# Reshaping a nanobody against a fungal cyanovirin-N domain

A phenylalanine sits in a loop of the target, a cyanovirin-N domain-containing protein from Scleroderma citrinum Foug A, and the starting nanobody (VHH) gathers several side chains around it. All structures here are computed models of the complex, and all binding outcomes are predicted from them rather than measured.

Target sequence: MYLFGSLILAAISTCSAANELNHFAYSCDSSTLSGTVLISNCQREDGLYVSSSIDLVDCLVNTNGILAYCQNGNYGPTCSGYSLSGTVLSCTCLDFQQAGQSTSIDLNCCVTNTDGTLTC

Starting nanobody: QVQLQESGGGLVQPGGSLRLSCAASGSISSLYFMGWYRQPPGKQREWVATIMSGGITYYADSVKGRFAISRDNAKNTVYLQMNDLKPEDTAVYYCNAWTRSGNSWGQGTQVTVSS

Predicted complex (target, then binder):
Amino acid sequence: MYLFGSLILAAISTCSAANELNHFAYSCDSSTLSGTVLISNCQREDGLYVSSSIDLVDCLVNTNGILAYCQNGNYGPTCSGYSLSGTVLSCTCLDFQQAGQSTSIDLNCCVTNTDGTLTC
Amino acid sequence: QVQLQESGGGLVQPGGSLRLSCAASGSISSLYFMGWYRQPPGKQREWVATIMSGGITYYADSVKGRFAISRDNAKNTVYLQMNDLKPEDTAVYYCNAWTRSGNSWGQGTQVTVSS
């Protein structure tokens, strides 16, 4: 799939400041990062816990050194130095001048647990 | 690996217009976004404009309202329409693209605005 293809444009065009209130940390625990991949132990609707993961490149965008929620925003190539403290992702992201900027985002705003599956 | 080829530079009078093109080829499925930078004579390279994969555009203050970045998805080509050109717009213009493995630069195309 091409970056300039119709599917990519449709997915990126849904970028919004919308704040989803379905916080994954409500029903998931033991969250860790492996690169850009968030891994959590999440409760299913039947009450059982399962390991679930989501690649945060599908959830976040870097715009001029600032992380924000955007479906398929692909922040990974321009950001580095990831750390997770609780639900807060911190990293260094390039601005348009290609200088590194410290930025963070609370993933609880953005990531949802649906029946044991992390989505955004 | 992505290869970028700029075209459309040249000599133009103040107040004139040019359209630059940047064609991307190679591993283009890994492209995230593309932009234009310029290097004026004797100065460091400076950012001009960026188009994000969702089509949202951003501009440096010095070109806002005069330049427009756009994209033709069928041709994997990004354009920079430059209107109301001024002598201070004289520079080598570079296309830039970010991919999963890093950024790629074109070879540059010269734009000269004669006073």

Numbering runs sequentially along each chain and follows no antibody scheme. The phenylalanine is target F96. Binder W47, T50 and Y58 rest against it, while binder Y37 hydrogen-bonds to its backbone and to target Q98. Binder Y32 meets target N74 and P77, and binder W98 lies against target T78, L94 and Q98.

Each mutant is built from the current lead and compared with it, beginning with this design.

## S29F+N96Q

The pair S29F+N96Q is predicted to be damaging. Binder S29 in CDR1 has no lasting contact, and N96 in CDR3 only grazes target Q98. Both replacements add bulk, but the mutant cannot be placed reliably on the target, so the cause remains open.

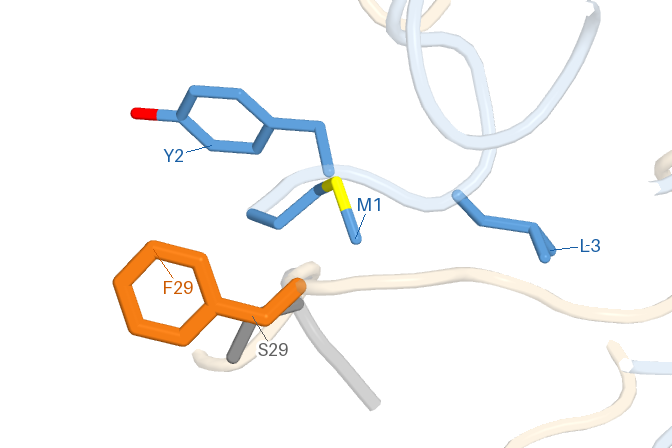
S29F overlaid on the earlier pose near target M1, Y2 and L3, with the old side chain gray, the new one orange and target residues blue. The close-ups each come from a single predicted structure, whose polar contacts are dashed; the text counts only contacts that most of the models share.

## Y32F

With Y32F, predicted binding is essentially unchanged, and the starting design stays. Phenylalanine keeps the CDR1 ring that lies against target N74 and P77 and drops only its hydroxyl. That group may be dispensable, although the mutant's pose is too uncertain to show what the ring does.

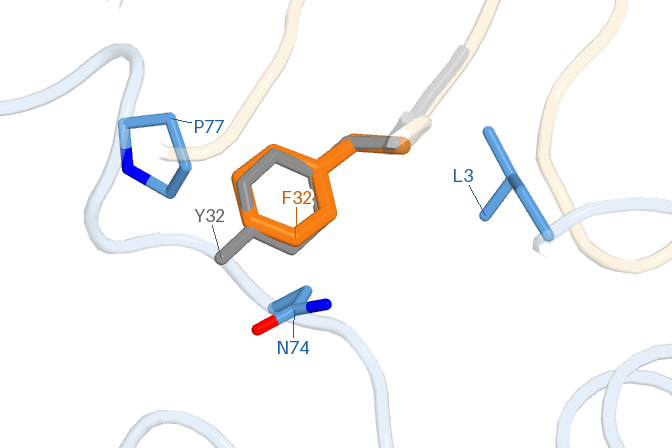
Y32F overlaid on the earlier pose, with target L3, N74 and P77.

## Y32E+Y58N

Predicted affinity decreases with Y32E+Y58N. The binder gives up the ring facing target N74 and P77 and the CDR2 ring facing target T63 and F96. Smaller polar side chains plausibly cover these surfaces less well, but there is no dependable pose, and the two effects cannot be separated.

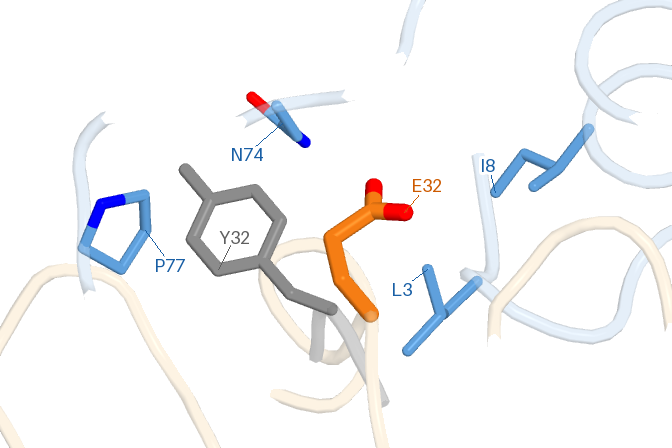
Y32E superimposed on the earlier pose, with target L3, I8, N74 and P77.

## T50I

T50I comes out ahead in the prediction and becomes the current lead. This CDR2 position contacts target F96 both before and after. Isoleucine branches like threonine but is larger and has no hydroxyl, which probably suits a nonpolar ring better.

The pose also shifts. Binder Y37 now packs against target Q98, and binder R45 and W47 gain backbone hydrogen bonds to target Q97, so part of the benefit may arise in the framework.

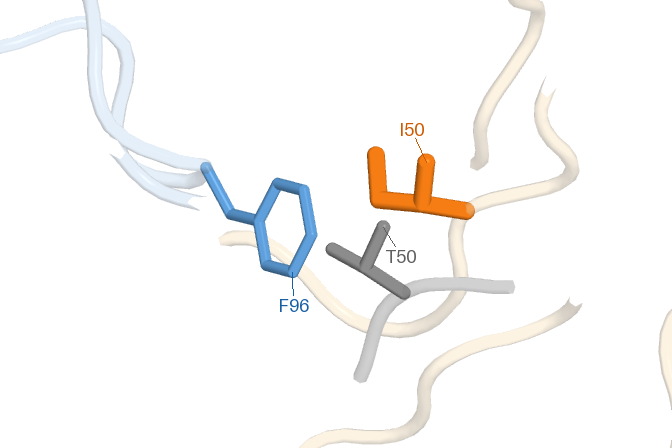
T50I beside target F96.

## Y58L+T99M

Y58L+T99M is computed to be strongly unfavorable. In the lead, binder Y58 covers target T63 and F96, whereas T99 in CDR3 merely brushes target P77. Trading a flat ring for branched leucine is the likelier problem, but the mutant has no trustworthy pose and methionine could contribute.

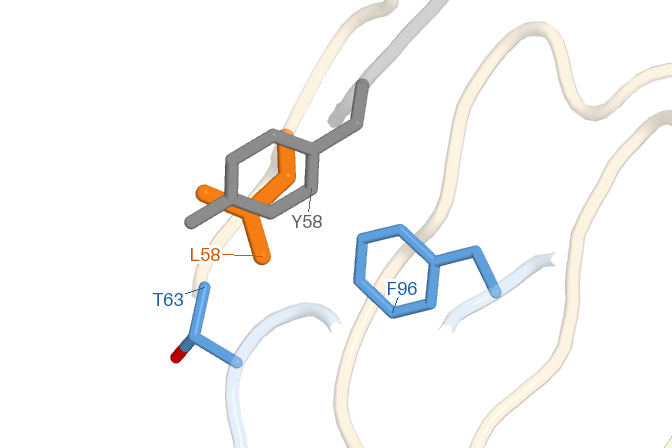
Y58L with target T63 and F96.

## Y58L+N103W

Predicted binding is greatly reduced by Y58L+N103W. Besides losing the ring at target T63 and F96, the binder gains a bulky tryptophan in CDR3, where N103 only skims target Q98. Its placement is again uncertain. Two large losses sharing Y58L cast suspicion on leucine, though neither isolates it.

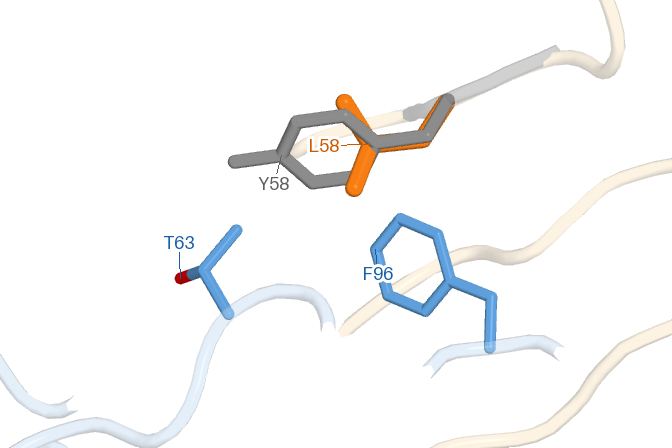
Y58L laid onto the earlier pose, with target T63 and F96.

## Y58F

Y58F is predicted to be tolerated, with no clear gain, so the lead keeps tyrosine. Although the pose shifts, phenylalanine lies against target T63 and F96 as tyrosine does. Removing only the hydroxyl is an informative comparison, and here it suggests that the ring does the useful work.

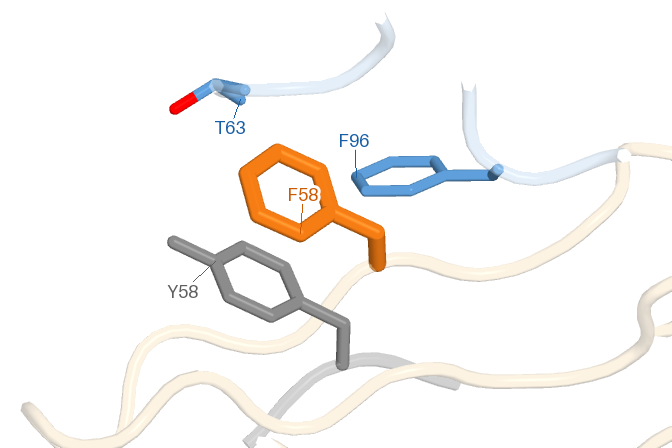
Y58F with target T63 and F96.

## Y32E+W98T

Y32E+W98T falls far behind in the prediction. In the current lead, binder Y32 hydrogen-bonds to the backbone of target N62 and contacts N74, P77 and T78. Binder W98 in CDR3 spans target P77, T78, L94 and Q98. Removing both aromatics probably strips much of the cover from this patch, though no reliable pose shows it.

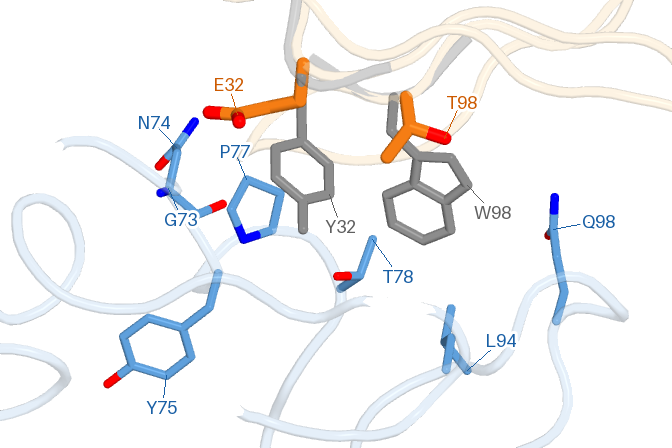
Y32E+W98T overlaid on the earlier pose, with target residues including N74, P77, T78, L94 and Q98.

## W98E+T99S

For W98E+T99S, predicted affinity decreases sharply. Binder T99 hardly reaches target P77, so the loss of the broad W98 ring is the more plausible cause. Glutamate would bring a charge near nonpolar target P77 and L94, where shedding its water would be costly. This remains an inference, since the paired mutant finds no convincing placement.

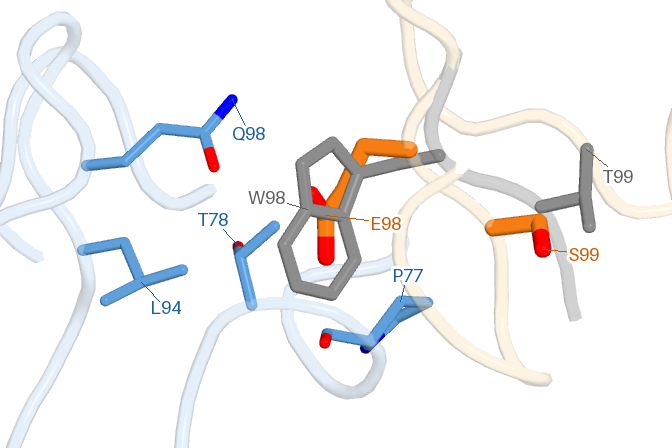
W98E+T99S superimposed on the earlier pose, with target P77, T78, L94 and Q98.

## Y58Q

On its own, Y58Q is computed to be unfavorable. Glutamine still reaches target F96 but loses the contact with target T63. A flexible amide seems a poor substitute for a rigid ring that meets both residues at once.

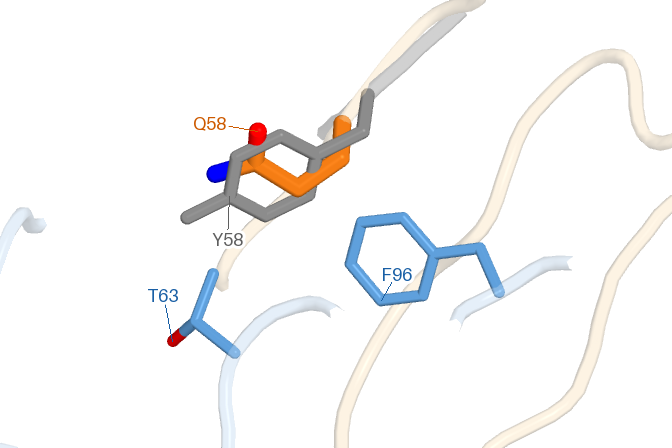
Y58Q with target T63 and F96.

## Y58R

Y58R is predicted to be severely damaging. A long, charged side chain replaces the ring against target T63 and F96, and the model no longer settles on a pose. Among the replacements tried at this position, only phenylalanine holds level, which points to a preference for an aromatic ring.

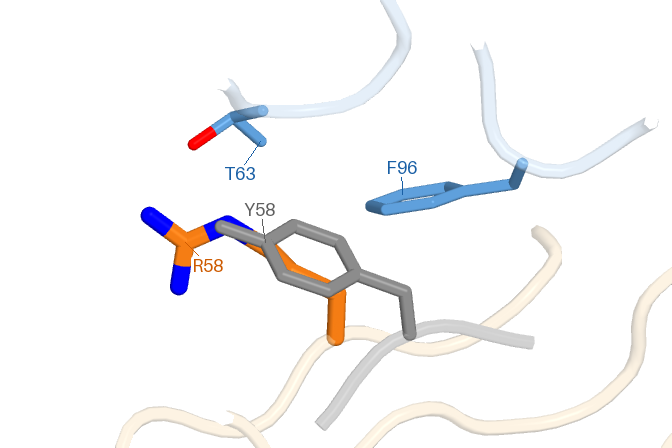
Y58R with target T63 and F96.

## G54I

G54I leaves predicted binding about the same and is not carried forward. The CDR2 glycine has no persistent contact, while isoleucine, in a shifted pose, lightly touches target C15, C70 and N72. Such glancing contacts appear to bring no net benefit.

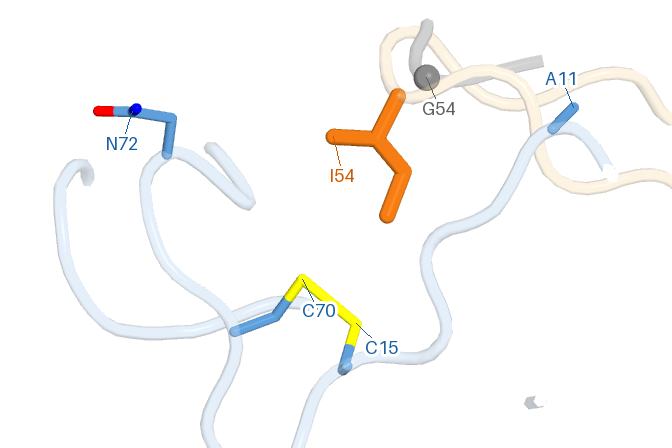
G54I near target A11, C15, C70 and N72.

## Y32F+F33Q

Predicted affinity increases with Y32F+F33Q, and both CDR1 replacements join T50I in the current lead. Binder F32 stays against target N74 and P77 but loses tyrosine's contact with T78 and its hydrogen bond to the N62 backbone. Binder position 33 also leaves target T78, and its glutamine just grazes F96.

As the pose shifts, binder W98 loses contact with target Q98. Meanwhile binder R100 in CDR3 gains a salt bridge to target D58, in a helix, along with a hydrogen bond and packing at target N74. These gains may outweigh the local losses. Y32F alone is neutral in the starting design, which hints at a role for F33Q, but the backgrounds differ and the credit stays with the pair.

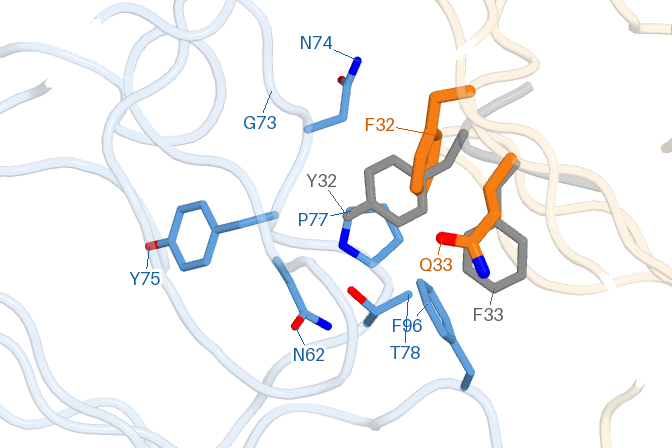
Y32F+F33Q with target residues including N62, N74, P77, T78 and F96.

## F32H

F32H comes out behind in the prediction. Histidine makes a hydrogen bond to the backbone of target N74 but gives up phenylalanine's packing against N74 and P77. Binder W98 regains target Q98, while binder R100 loses its links to target D58 and N74. The new hydrogen bond apparently does not repay these losses.

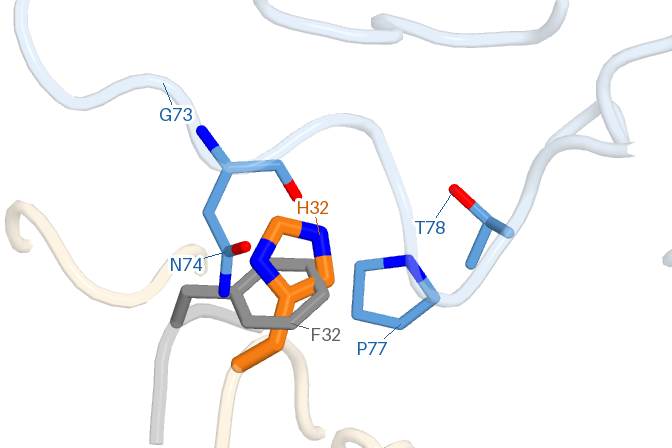
F32H with target G73, N74, P77 and T78.

## Q33M

Q33M is computed to be roughly neutral, so glutamine stays. A faint contact with target F96 gives way to an equally faint one with target T78. Because polar and nonpolar side chains fare alike, the glutamine amide probably plays no specific role.

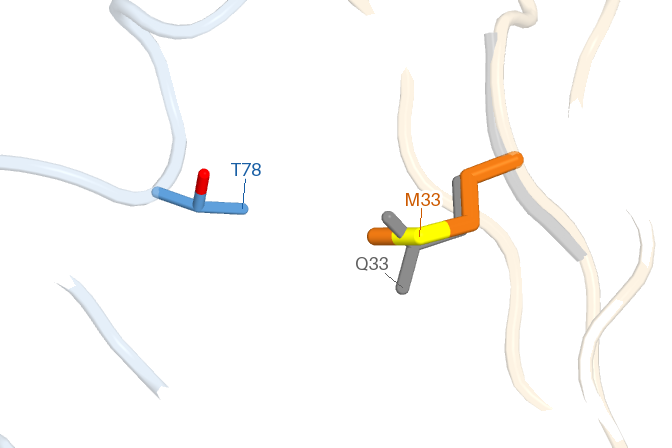
Q33M near target T78, with the old binder laid onto the new pose.

## N103T

N103T is predicted to be advantageous and enters the current lead. Before the replacement, binder N103 hydrogen-bonds to target Q98; afterward the pose shifts and threonine has no stable contact with the target. The contacts do not explain this improvement.

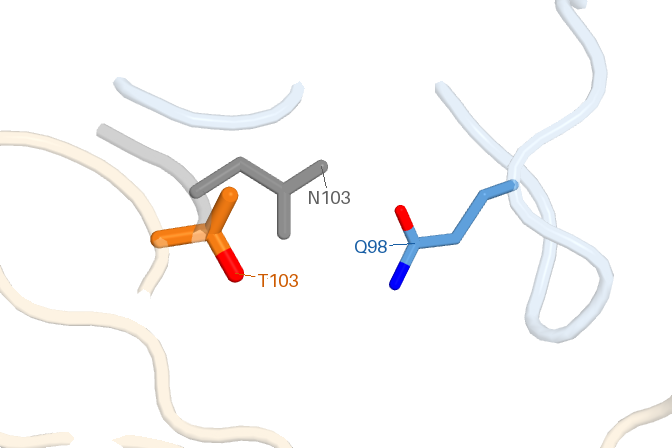
N103T near target Q98.

## L31W+G54I

Predicted binding is reduced with L31W+G54I. Binder position 31 in CDR1 makes no steady contact as either leucine or tryptophan. Position 54 trades a light touch on target L9 for marginal contacts with C15, C70 and N72.

In the shifted pose, binder W98 gains target Q98 but loses P77, and binder R100 loses its salt bridge to target D58 and its hydrogen bond to N74. These distant losses may explain the decline. G54I alone is tolerated in an earlier lead, but that lead lacks these R100 bonds, so L31W cannot be singled out.

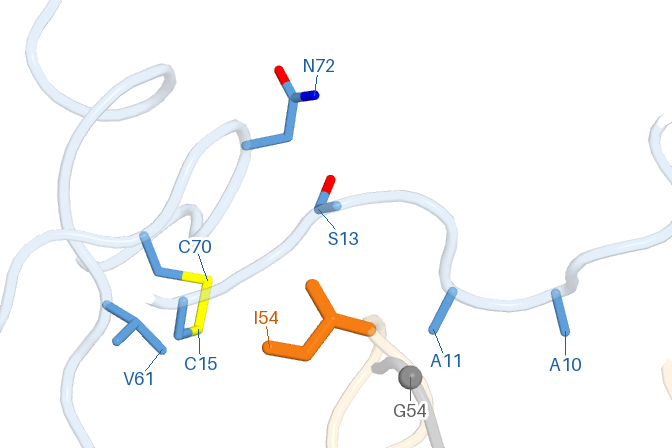
G54I with target residues including A10, C15, V61, C70 and N72.

## The resulting design

The best design overall carries Y32F+F33Q+T50I+N103T. Its predicted binding is greatly improved over the start, and its interface is modelled with moderate confidence.

Final nanobody: QVQLQESGGGLVQPGGSLRLSCAASGSISSLFQMGWYRQPPGKQREWVAIIMSGGITYYADSVKGRFAISRDNAKNTVYLQMNDLKPEDTAVYYCNAWTRSGTSWGQGTQVTVSS

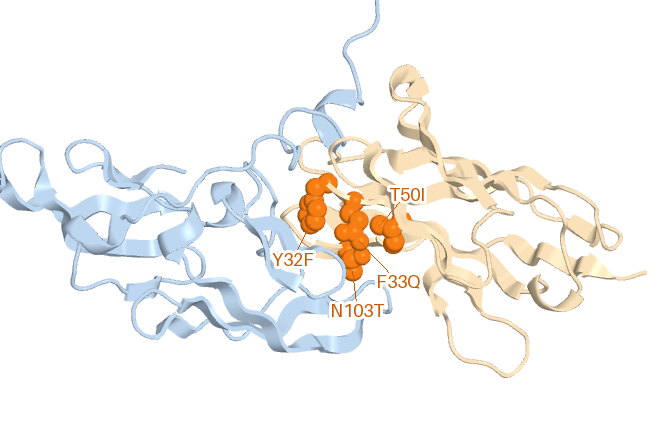
The whole final complex, with the target pale blue, the binder pale orange and the side chains that differ from the start as orange spheres.

## What this target wants from a binder

The predictions favor a largely nonpolar enclosure for target F96, formed by binder W47, isoleucine rather than threonine at 50, and tyrosine or phenylalanine at 58. Hydrogen bonds border it: binder Y37 reaches the target F96 backbone, binder Y37 and N96 reach target Q98, and binder R45 and W47 make backbone bonds to target Q97. Binder W105 also rests on target Q98, and binder S53 and R71 on target L9, although no mutant tests these three.

Around target P77, the favored designs have phenylalanine or tyrosine at binder position 32 and tryptophan at 98, though the evidence for tryptophan comes only from paired replacements. The better models also let binder R100 reach target D58 and N74, and both mutants that lose these bonds fall behind. Glutamine and methionine serve about equally at binder position 33, and threonine is preferred to asparagine at 103 for reasons the contacts leave unclear.

The predictions argue against glutamine, arginine and probably leucine at binder position 58, against histidine at 32, and against combinations that put glutamate in place of the rings at 32 or 98. Extra bulk at the margins, as at binder positions 29, 31 and 54, brings no predicted gain in the mutants tried.